Client: The target is a type II toxin-antitoxin system RelE/ParE family toxin: MTTWSAEFYEDSNGKRPVEAWMQRLGSVEFEAMATAIEEVLQRQGLELAGTAWMKALGEGLFEFRVRHDASTIRALYSDSGASAPTIPAKILLRLFVHFHGQKVILLLHGYDKGRDDSARRQNKEIQEAHKRLRAWRIAKARAAKRKR

The starting binder is this nanobody: EVQLVESGGGLVQPGGSLRLSCAASGFTLSDAIVAWFRQAPGKEREGVSGIYTNVGRTYYADSVKGRFTISSDNAKNTVYLQMNSLRPEDTAVYYCARVERLQFNVFNPEKYDYWGKGTLVTVSS

This is the structural model for those sequences.
């Protein structure tokens, strides 16, 4: 019925690292990620796990994998019925997320695999996403206690 | 001081057209999401259309898709809502609002930090 809501992880300094990362992307990559979030991630959410779109990484962390440009995503997943362009752009974006609450997707960390796809780099980015999820859980637990 | 001033409202017959303007001051449109909301008497405020002016990405409520078009003119620091094929159920006070942050929940009014005072649109015979 309703789509999932997307929420940016916010650190203790008020910074939203996925927002900043997306604002630094080139226009093609930005449009691909934004379209993938709106047309795929927010519509299907946790049901994407086990598909080509999403891999579970343990401890509630998931890797959302964007391999299509915006026009291709719209052609495959949008109600518009738009056709894919003749030569789609190469996209290899990763977005690390956590699902919580009433259909909420926490956006923790993003990286462009197309610039460096080494296993070392991937492990580093996964570790950063886990670190942010742990920090978020601590902050959420502290906020719940202060309500009393 | 951030200000948003709506204009272009009025009385129009069903099937008619109006163009609303949202003139912005105190911030640069290229850094913001600007959205139109509307509120009919006795109803909750609802999202109508939005634009992320940085890249020109637009958003429309299902009830207005194909009839309304949002655009921006960054040189004039103004956002427009072209409303065609108007219906009596489009009657409402229309508000523009902004936030200088990327959002994927564009029609959540709680995400917007500045609001105009509104312009009345009445669609009636």
């Amino acid at each position: 019925m309703t789509t999932w809501s997307a929420e940016f992880y916010e650190d203790s300094n008020g910074k939203r690292p996925v927002e900043a990362w997306m604002q630094r992307l080139g226009s093609v990559e930005f449009e691909a990620m934004a379209t993938a979030i709106e047309e795929v991630l927010q519509r299907q959410g946790l049901e994407l796990a086990g598909t080509a779109w999403m891999k579970a990484l343990g401890e509630g962390l998931f890797e959302f994998r964007v391999r299509h440009d915006a026009s291709t995503i719209r052609a495959l997943y949008s109600d518009s019925g738009a056709s894919a362009p003749t030569i789609p752009a190469k996209i290899l974006l990763r977005l690390f997320v956590h699902f919580h609450g009433q259909k909420v997707i926490l956006l923790l960390h993003g990286y462009d695999k197309g610039r460096d796809d080494s296993a070392r780099r991937q492990n580093k980015e996964i570790q950063e996403a886990h670190k942010r999820l742990r920090a978020w859980r601590i902050a959420k637990a502290r906020a719940a206690k202060r309500k009393r | 001081e951030v200000q948003l001033v709506e204009s272009g409202g009025g009385l129009v017959q069903p099937g008619g057209s109006l163009r609303l303007s949202c003139a912005a001051s105190g911030f640069t449109l290229s850094d913001a999401i600007v959205a139109w909301f509307r509120q009919a008497p006795g109803k909750e405020r609802e999202g109508v259309s939005g634009i992320y002016t940085n890249v020109g990405r637009t958003y429309y409520a299902d009830s207005v898709k194909g009839r309304f078009t949002i655009s921006s003119d960054n040189a004039k620091n103004t956002v427009y809502l072209q409303m065609n094929s108007l219906r009596p159920e489009d009657t409402a006070v229309y508000y523009c609002a902004r936030v200088e942050r990327l959002q994927f929940n564009v029609f959540n009014p709680e995400k917007y930090d500045y609001w105009g005072k509104g312009t009345l649109v009445t669609v009636s015979s």

Consultant: All structures and binding effects here are model predictions, not experimental findings.

Client: Numbering each chain sequentially, binder Arg101 in CDR3 forms a salt bridge with target Glu19 and lies against the like-charged Arg16. Binder Asn105 hydrogen-bonds to target Ser5 and the Ala6 backbone. What is the expected outcome of R101Y/N105Y?

Consultant: Probably much weaker binding. The mutant has no reliable predicted placement. Losing those polar contacts may be responsible, but neither mutation can be blamed individually.

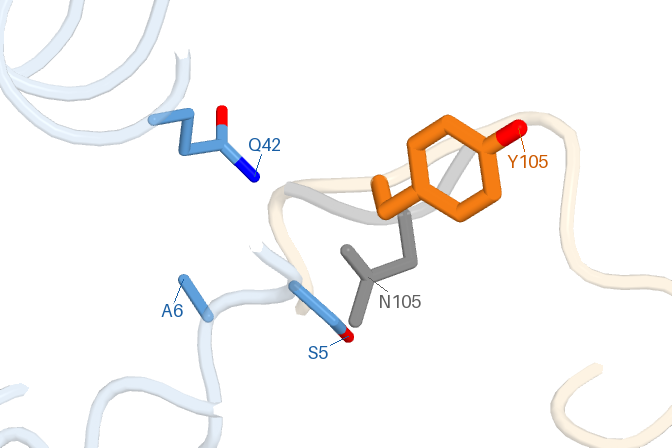
N105Y is overlaid on the earlier pose near target Ser5, Ala6 and Gln42, with the old side chain gray, the new one orange and target residues blue. Here and below, any dashes link polar atoms that lie close in one sampled model; only those that persist from model to model count as bonds in the text.

Client: Binder Val99 in CDR3 makes no lasting target contact. Which way does V99I move binding?

Consultant: Upward, by prediction, so this becomes the template, the design that further mutations build on. Ile99 makes no lasting contact either, but binder Lys111 gains a salt bridge with target Glu7. The larger side chain may adjust how the loop sits.

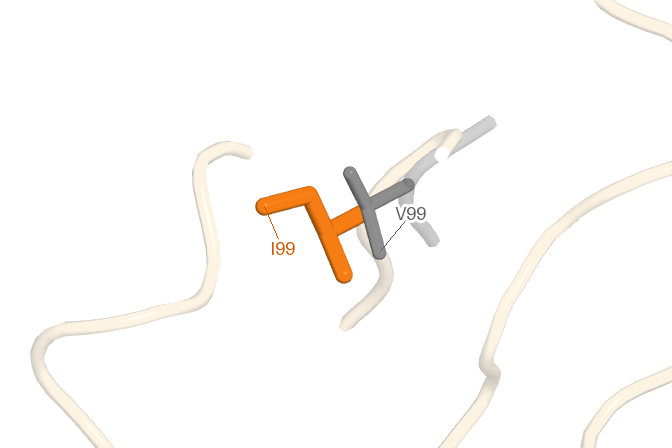
V99I is shown, with no target residue close enough to draw.

Client: Binder Tyr59 in CDR2 rests against target Glu38 and hydrogen-bonds to it. Does Y59N enhance binding?

Consultant: No, it reduces predicted binding. Asn59 keeps the hydrogen bond but loses the packing. Binder Tyr52 gives up target Gln23 and Phe30 to bond with Glu38, while binder Arg57 gains packing against target Thr35. The lost aromatic contacts may outweigh these gains in this template.

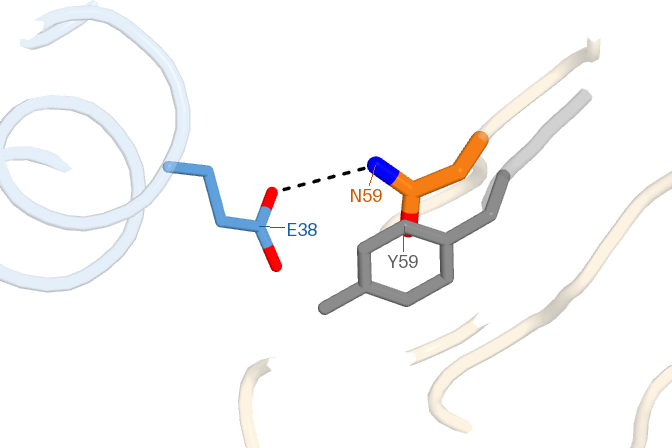
Y59N is shown beside target Glu38.

Client: Binder Arg57 in CDR2 forms salt bridges with target Glu31 and Glu38, touches Ala34, hydrogen-bonds to Thr35 and sits near Arg74. I need a binder at least as good as the template. Does R57D clear that bar?

Consultant: No, it is predicted to fall far short, and no dependable complex emerges. Aspartate is short and negative, so it probably replaces attraction to those glutamates with repulsion.

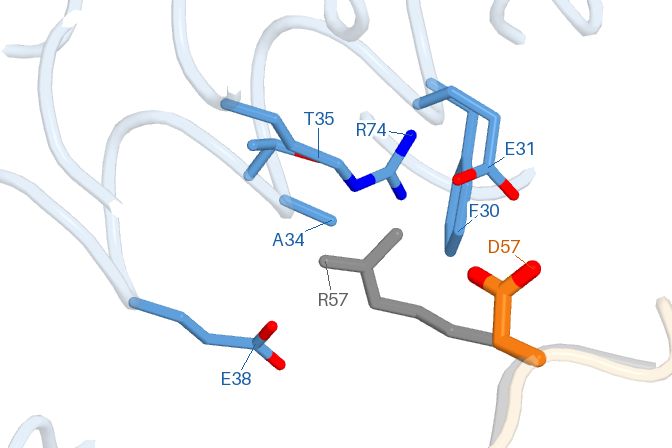
R57D is overlaid on the earlier pose near target Glu31, Glu38 and Arg74.

Client: Binder Asn54 in CDR2 has no stable contact, and in this template Arg101 lies against target Arg16. Does N54K/R101G strengthen the binder's hold?

Consultant: Yes, modelled binding strengthens, and both mutations join the template. Lys54 rests against target Gln23, while Gly101 only grazes target Glu19. The added packing or the removal of a positive charge beside Arg16 could help, but their contributions cannot be separated.

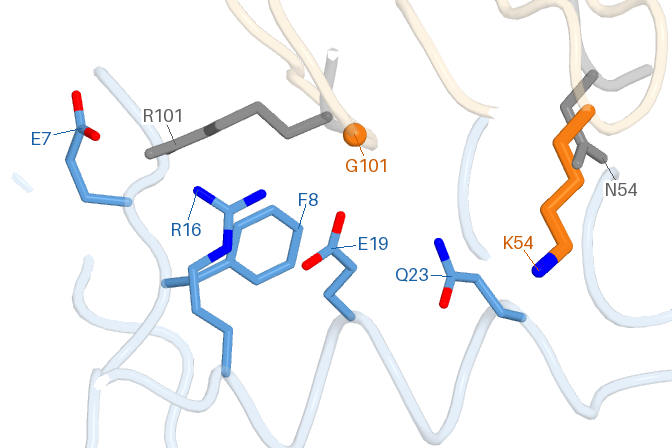
N54K/R101G is shown with target Arg16, Glu19 and Gln23.

Client: Binder Asp31 in CDR1 hydrogen-bonds to target Gln23 near the like-charged Glu19, and binder Arg57 bridges target Glu31 and Glu38. What should I expect from D31Q/R57N?

Consultant: Probably greatly diminished binding. No trustworthy arrangement is predicted, so the new contacts are unknown. Neutral asparagine cannot replace arginine's salt bridges, a plausible cause, though D31Q may contribute.

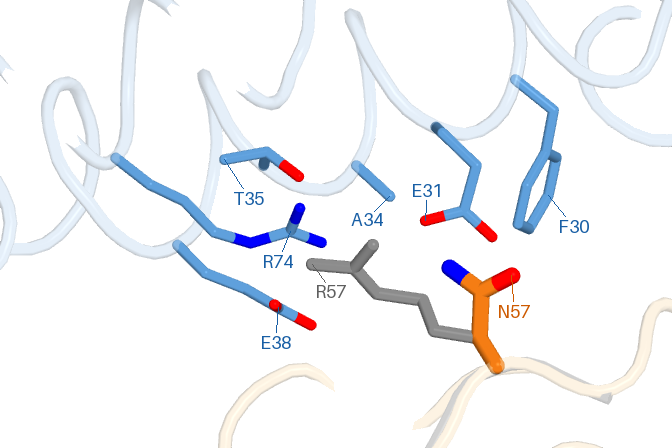
R57N is overlaid on the earlier pose near target Glu31, Thr35 and Glu38.

Client: Staying with binder Asp31, beside target Glu19 and Gln23, in which direction does D31N shift binding?

Consultant: Neither way appreciably, by prediction, so the template keeps Asp31. Asn31 retains the Gln23 hydrogen bond without the negative charge, suggesting that repulsion from Glu19 costs little.

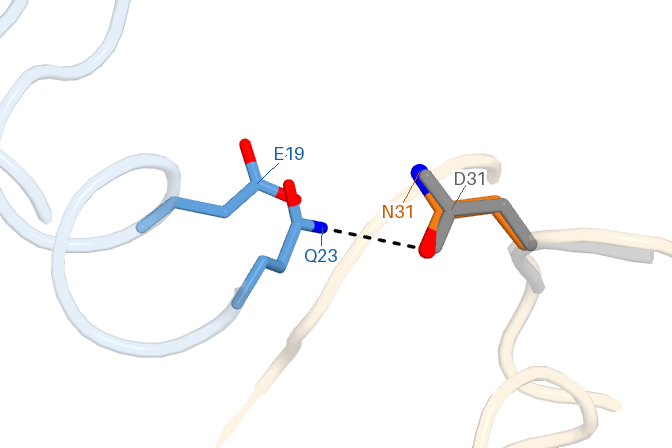
D31N is shown with target Glu19 and Gln23.

Client: In the binder's CDR3, Gln103 just brushes target Arg16, and Phe107 has no persistent contact. Does Q103N/F107L enhance binding?

Consultant: No, computed binding is essentially unaltered, and the template stands. Neither new residue holds a contact, and binder Phe104 loses its packing against target Ala6. Both mutated side chains seem peripheral to the interface.

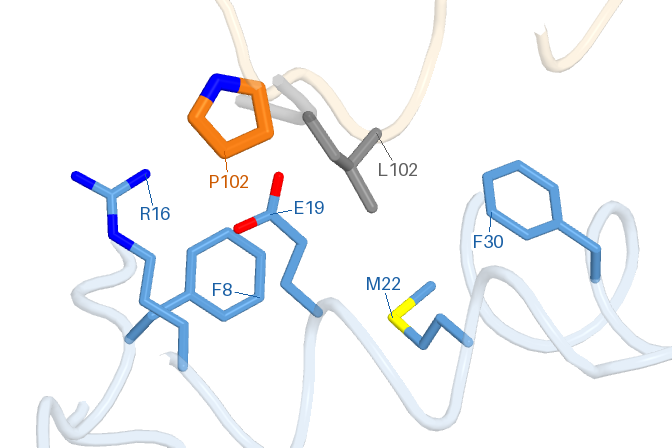
Q103N is shown near target Arg16.

Client: Binder Leu102 in CDR3 nestles among target Phe8, Glu19, Met22 and Phe30, with a backbone hydrogen bond to Glu19. Binder Tyr59 touches and bonds to target Glu38. Does Y59F/L102P at least match the template?

Consultant: No, it falls far short in the predictions, with no convincing bound position. Proline lacks a backbone NH and may distort the loop, while phenylalanine lacks the hydroxyl that bonded to Glu38. Either could matter.

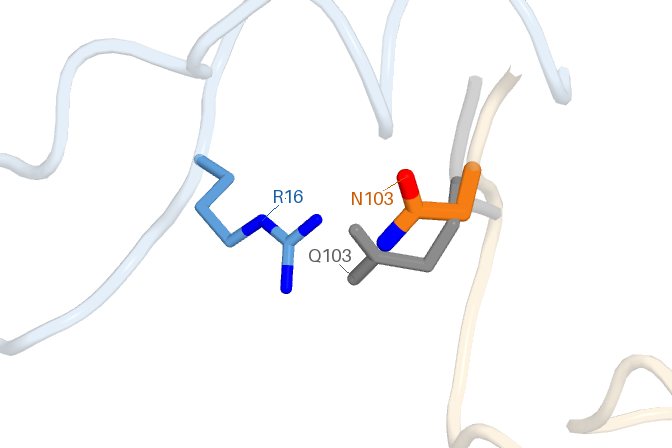
L102P is shown with target Phe8, Glu19, Met22 and Phe30.

Client: Binder Gly101 grazes target Glu19, next to Leu102 in its largely hydrophobic patch. Does G101S/L102A tighten the hold?

Consultant: No, predicted binding gets much weaker, and the placement is uncertain. Alanine is probably too small to fill leucine's space, although serine could also restrict a backbone shape that glycine allows.

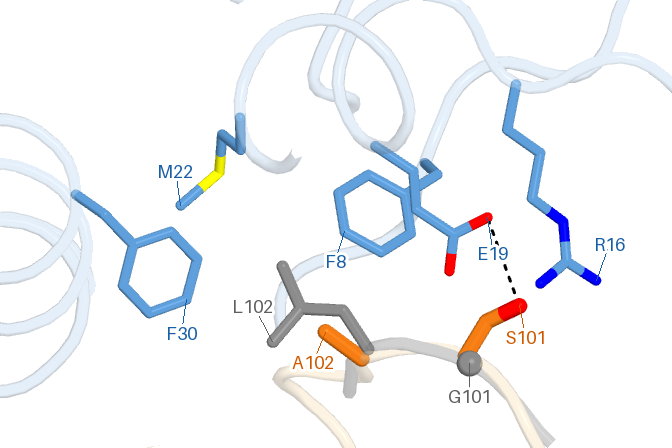
G101S/L102A is shown with target Phe8, Glu19, Met22 and Phe30.

Client: Binder Asn105 now touches target Ser5 and hydrogen-bonds to it, Gln42 and the Ala6 backbone. Binder Arg57 still has its salt bridges. What is the likely outcome of R57Y/N105V?

Consultant: Much poorer binding is expected. Tyr57 lies against target Phe30, Glu31 and Ala34 and hydrogen-bonds to Thr35 and Glu38, but forms no salt bridge. Val105 keeps only the Ser5 packing. Target Glu38 also loses its hydrogen bond with binder Tyr59 and its packing with binder Phe104, and binder Lys111 parts from target Glu7. The new contacts apparently cannot replace this polar network.

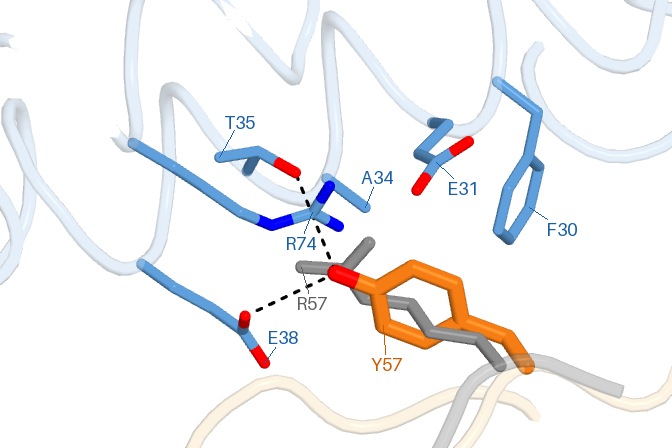
R57Y is shown with target Phe30, Glu31, Ala34, Thr35 and Glu38.

Client: R57I/N105H replaces the same binder residues, which hold the target's glutamates and the strand around Ser5. Which way does binding go?

Consultant: Sharply downward, according to the model, with no reliable docking. Isoleucine offers the glutamates no charge, and histidine may not reproduce asparagine's hydrogen-bond geometry.

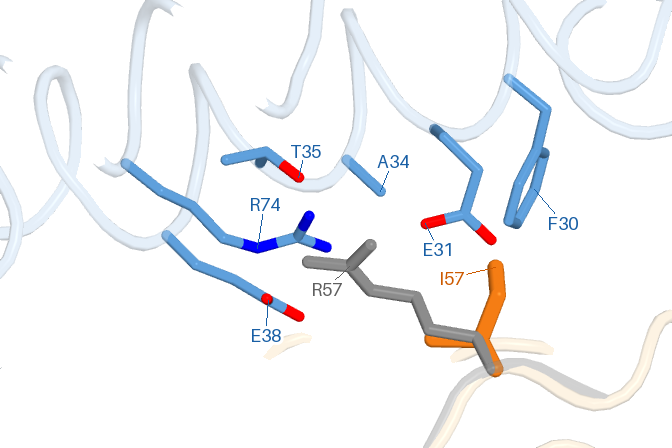
R57I is overlaid on the earlier pose near target Glu31, Ala34 and Glu38.

Client: Binder Ile33 in CDR1 has no lasting contact, while Tyr59 touches and hydrogen-bonds to target Glu38. Does I33T/Y59N enhance binding?

Consultant: Yes, it enhances predicted binding, and both mutations enter the template. Thr33 makes no lasting contact, and Asn59 keeps just the hydrogen bond, so the contacts do not explain the gain. Y59N alone is unfavorable in the earlier template, suggesting that Thr33 or the intervening N54K/R101G makes the difference.

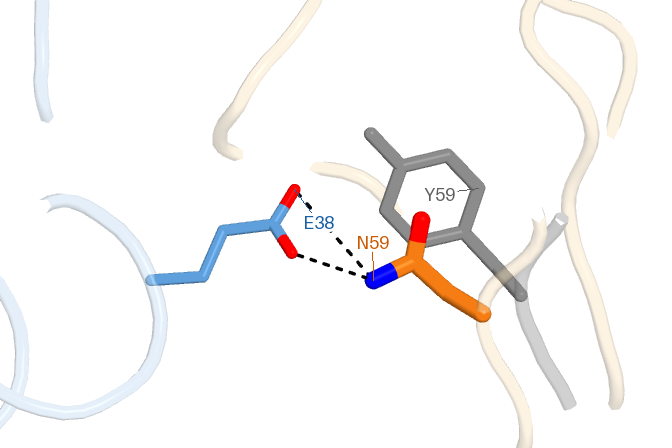
Y59N is shown next to target Glu38.

Client: Binder Glu110 in CDR3 has no stable target contact. Is E110D at least as good as the template?

Consultant: Yes, it is predicted to roughly match it, though the template keeps Glu110. Asp110 likewise holds no contact, as seems reasonable for a shorter residue of the same charge. Binder Arg57 gains packing against target Thr35 without evident benefit.

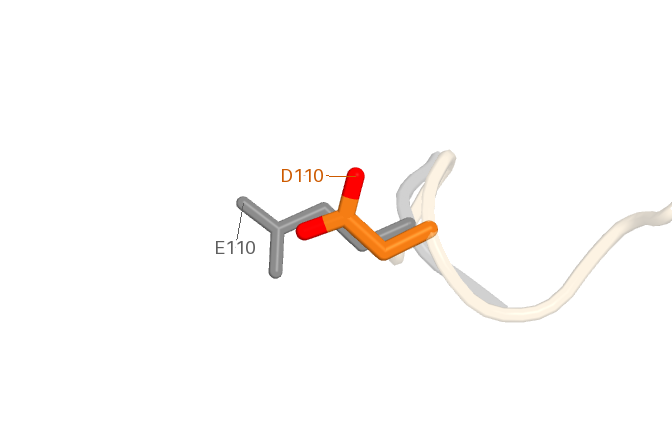
E110D is shown, with no target residue near enough to draw.

Client: In this template, binder Arg57 still pairs with target Glu31 and Glu38, and binder Asn105 with target Ser5, Ala6 and Gln42. Does R57I/N105H strengthen the hold here?

Consultant: No, modelled binding again gets far weaker, with no dependable placement. The newer template apparently cannot compensate for replacing these polar side chains.

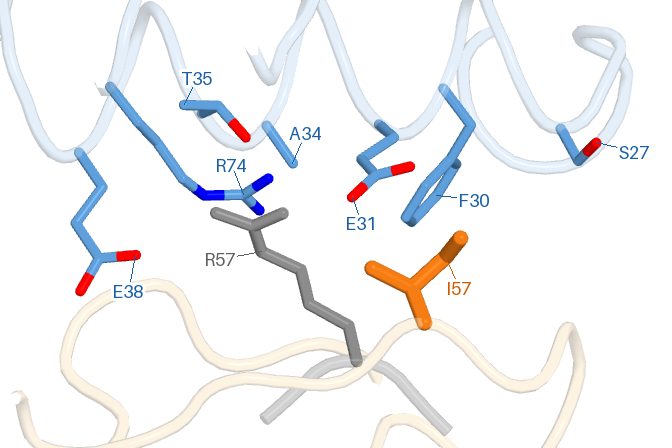
R57I is shown with target Ser27, Glu31, Glu38 and Arg74.

Client: Which design comes out best?

Consultant: The I33T/N54K/Y59N/V99I/R101G mutant has a confidently modelled interface and is predicted to bind far better than the starting nanobody: EVQLVESGGGLVQPGGSLRLSCAASGFTLSDATVAWFRQAPGKEREGVSGIYTKVGRTNYADSVKGRFTISSDNAKNTVYLQMNSLRPEDTAVYYCARIEGLQFNVFNPEKYDYWGKGTLVTVSS

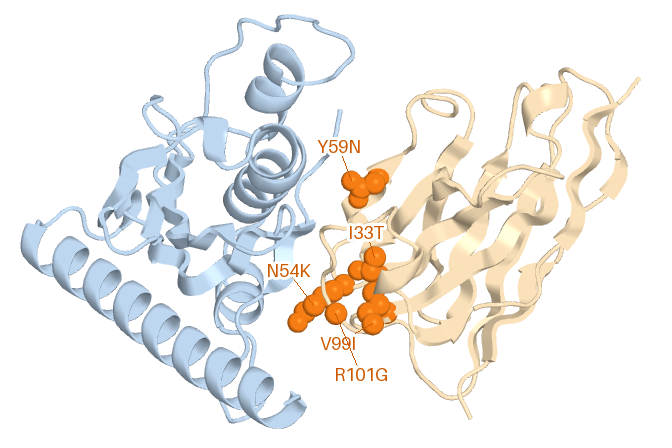
The whole final complex shows the target in pale blue, the binder in pale orange and side chains that differ from the start as orange spheres.

Client: What does this target want from a binder?

Consultant: The predictions favor a long, positive side chain at binder position 57, where arginine reaches target Glu31 and Glu38. They favor hydrophobic bulk in CDR3: Leu102 against target Phe8, Met22 and Phe30, and Phe104 against target Phe8, Met22, Ala34, Ile37 and Leu107. Binder Asn105 supplies a compact amide for target Ser5, Ala6 and Gln42. The case for Leu102 and Asn105 comes from paired mutations, and that for Phe104 from contacts alone.

Around this core, the predictions favor binder Ile99, Lys54 with Gly101, and Thr33 with Asn59, while tolerating conservative changes at 31, 103, 107 and 110. They argue against an acidic or neutral residue at 57, alanine or proline at 102, replacing Asn105, and assuming that Y59N helps on its own.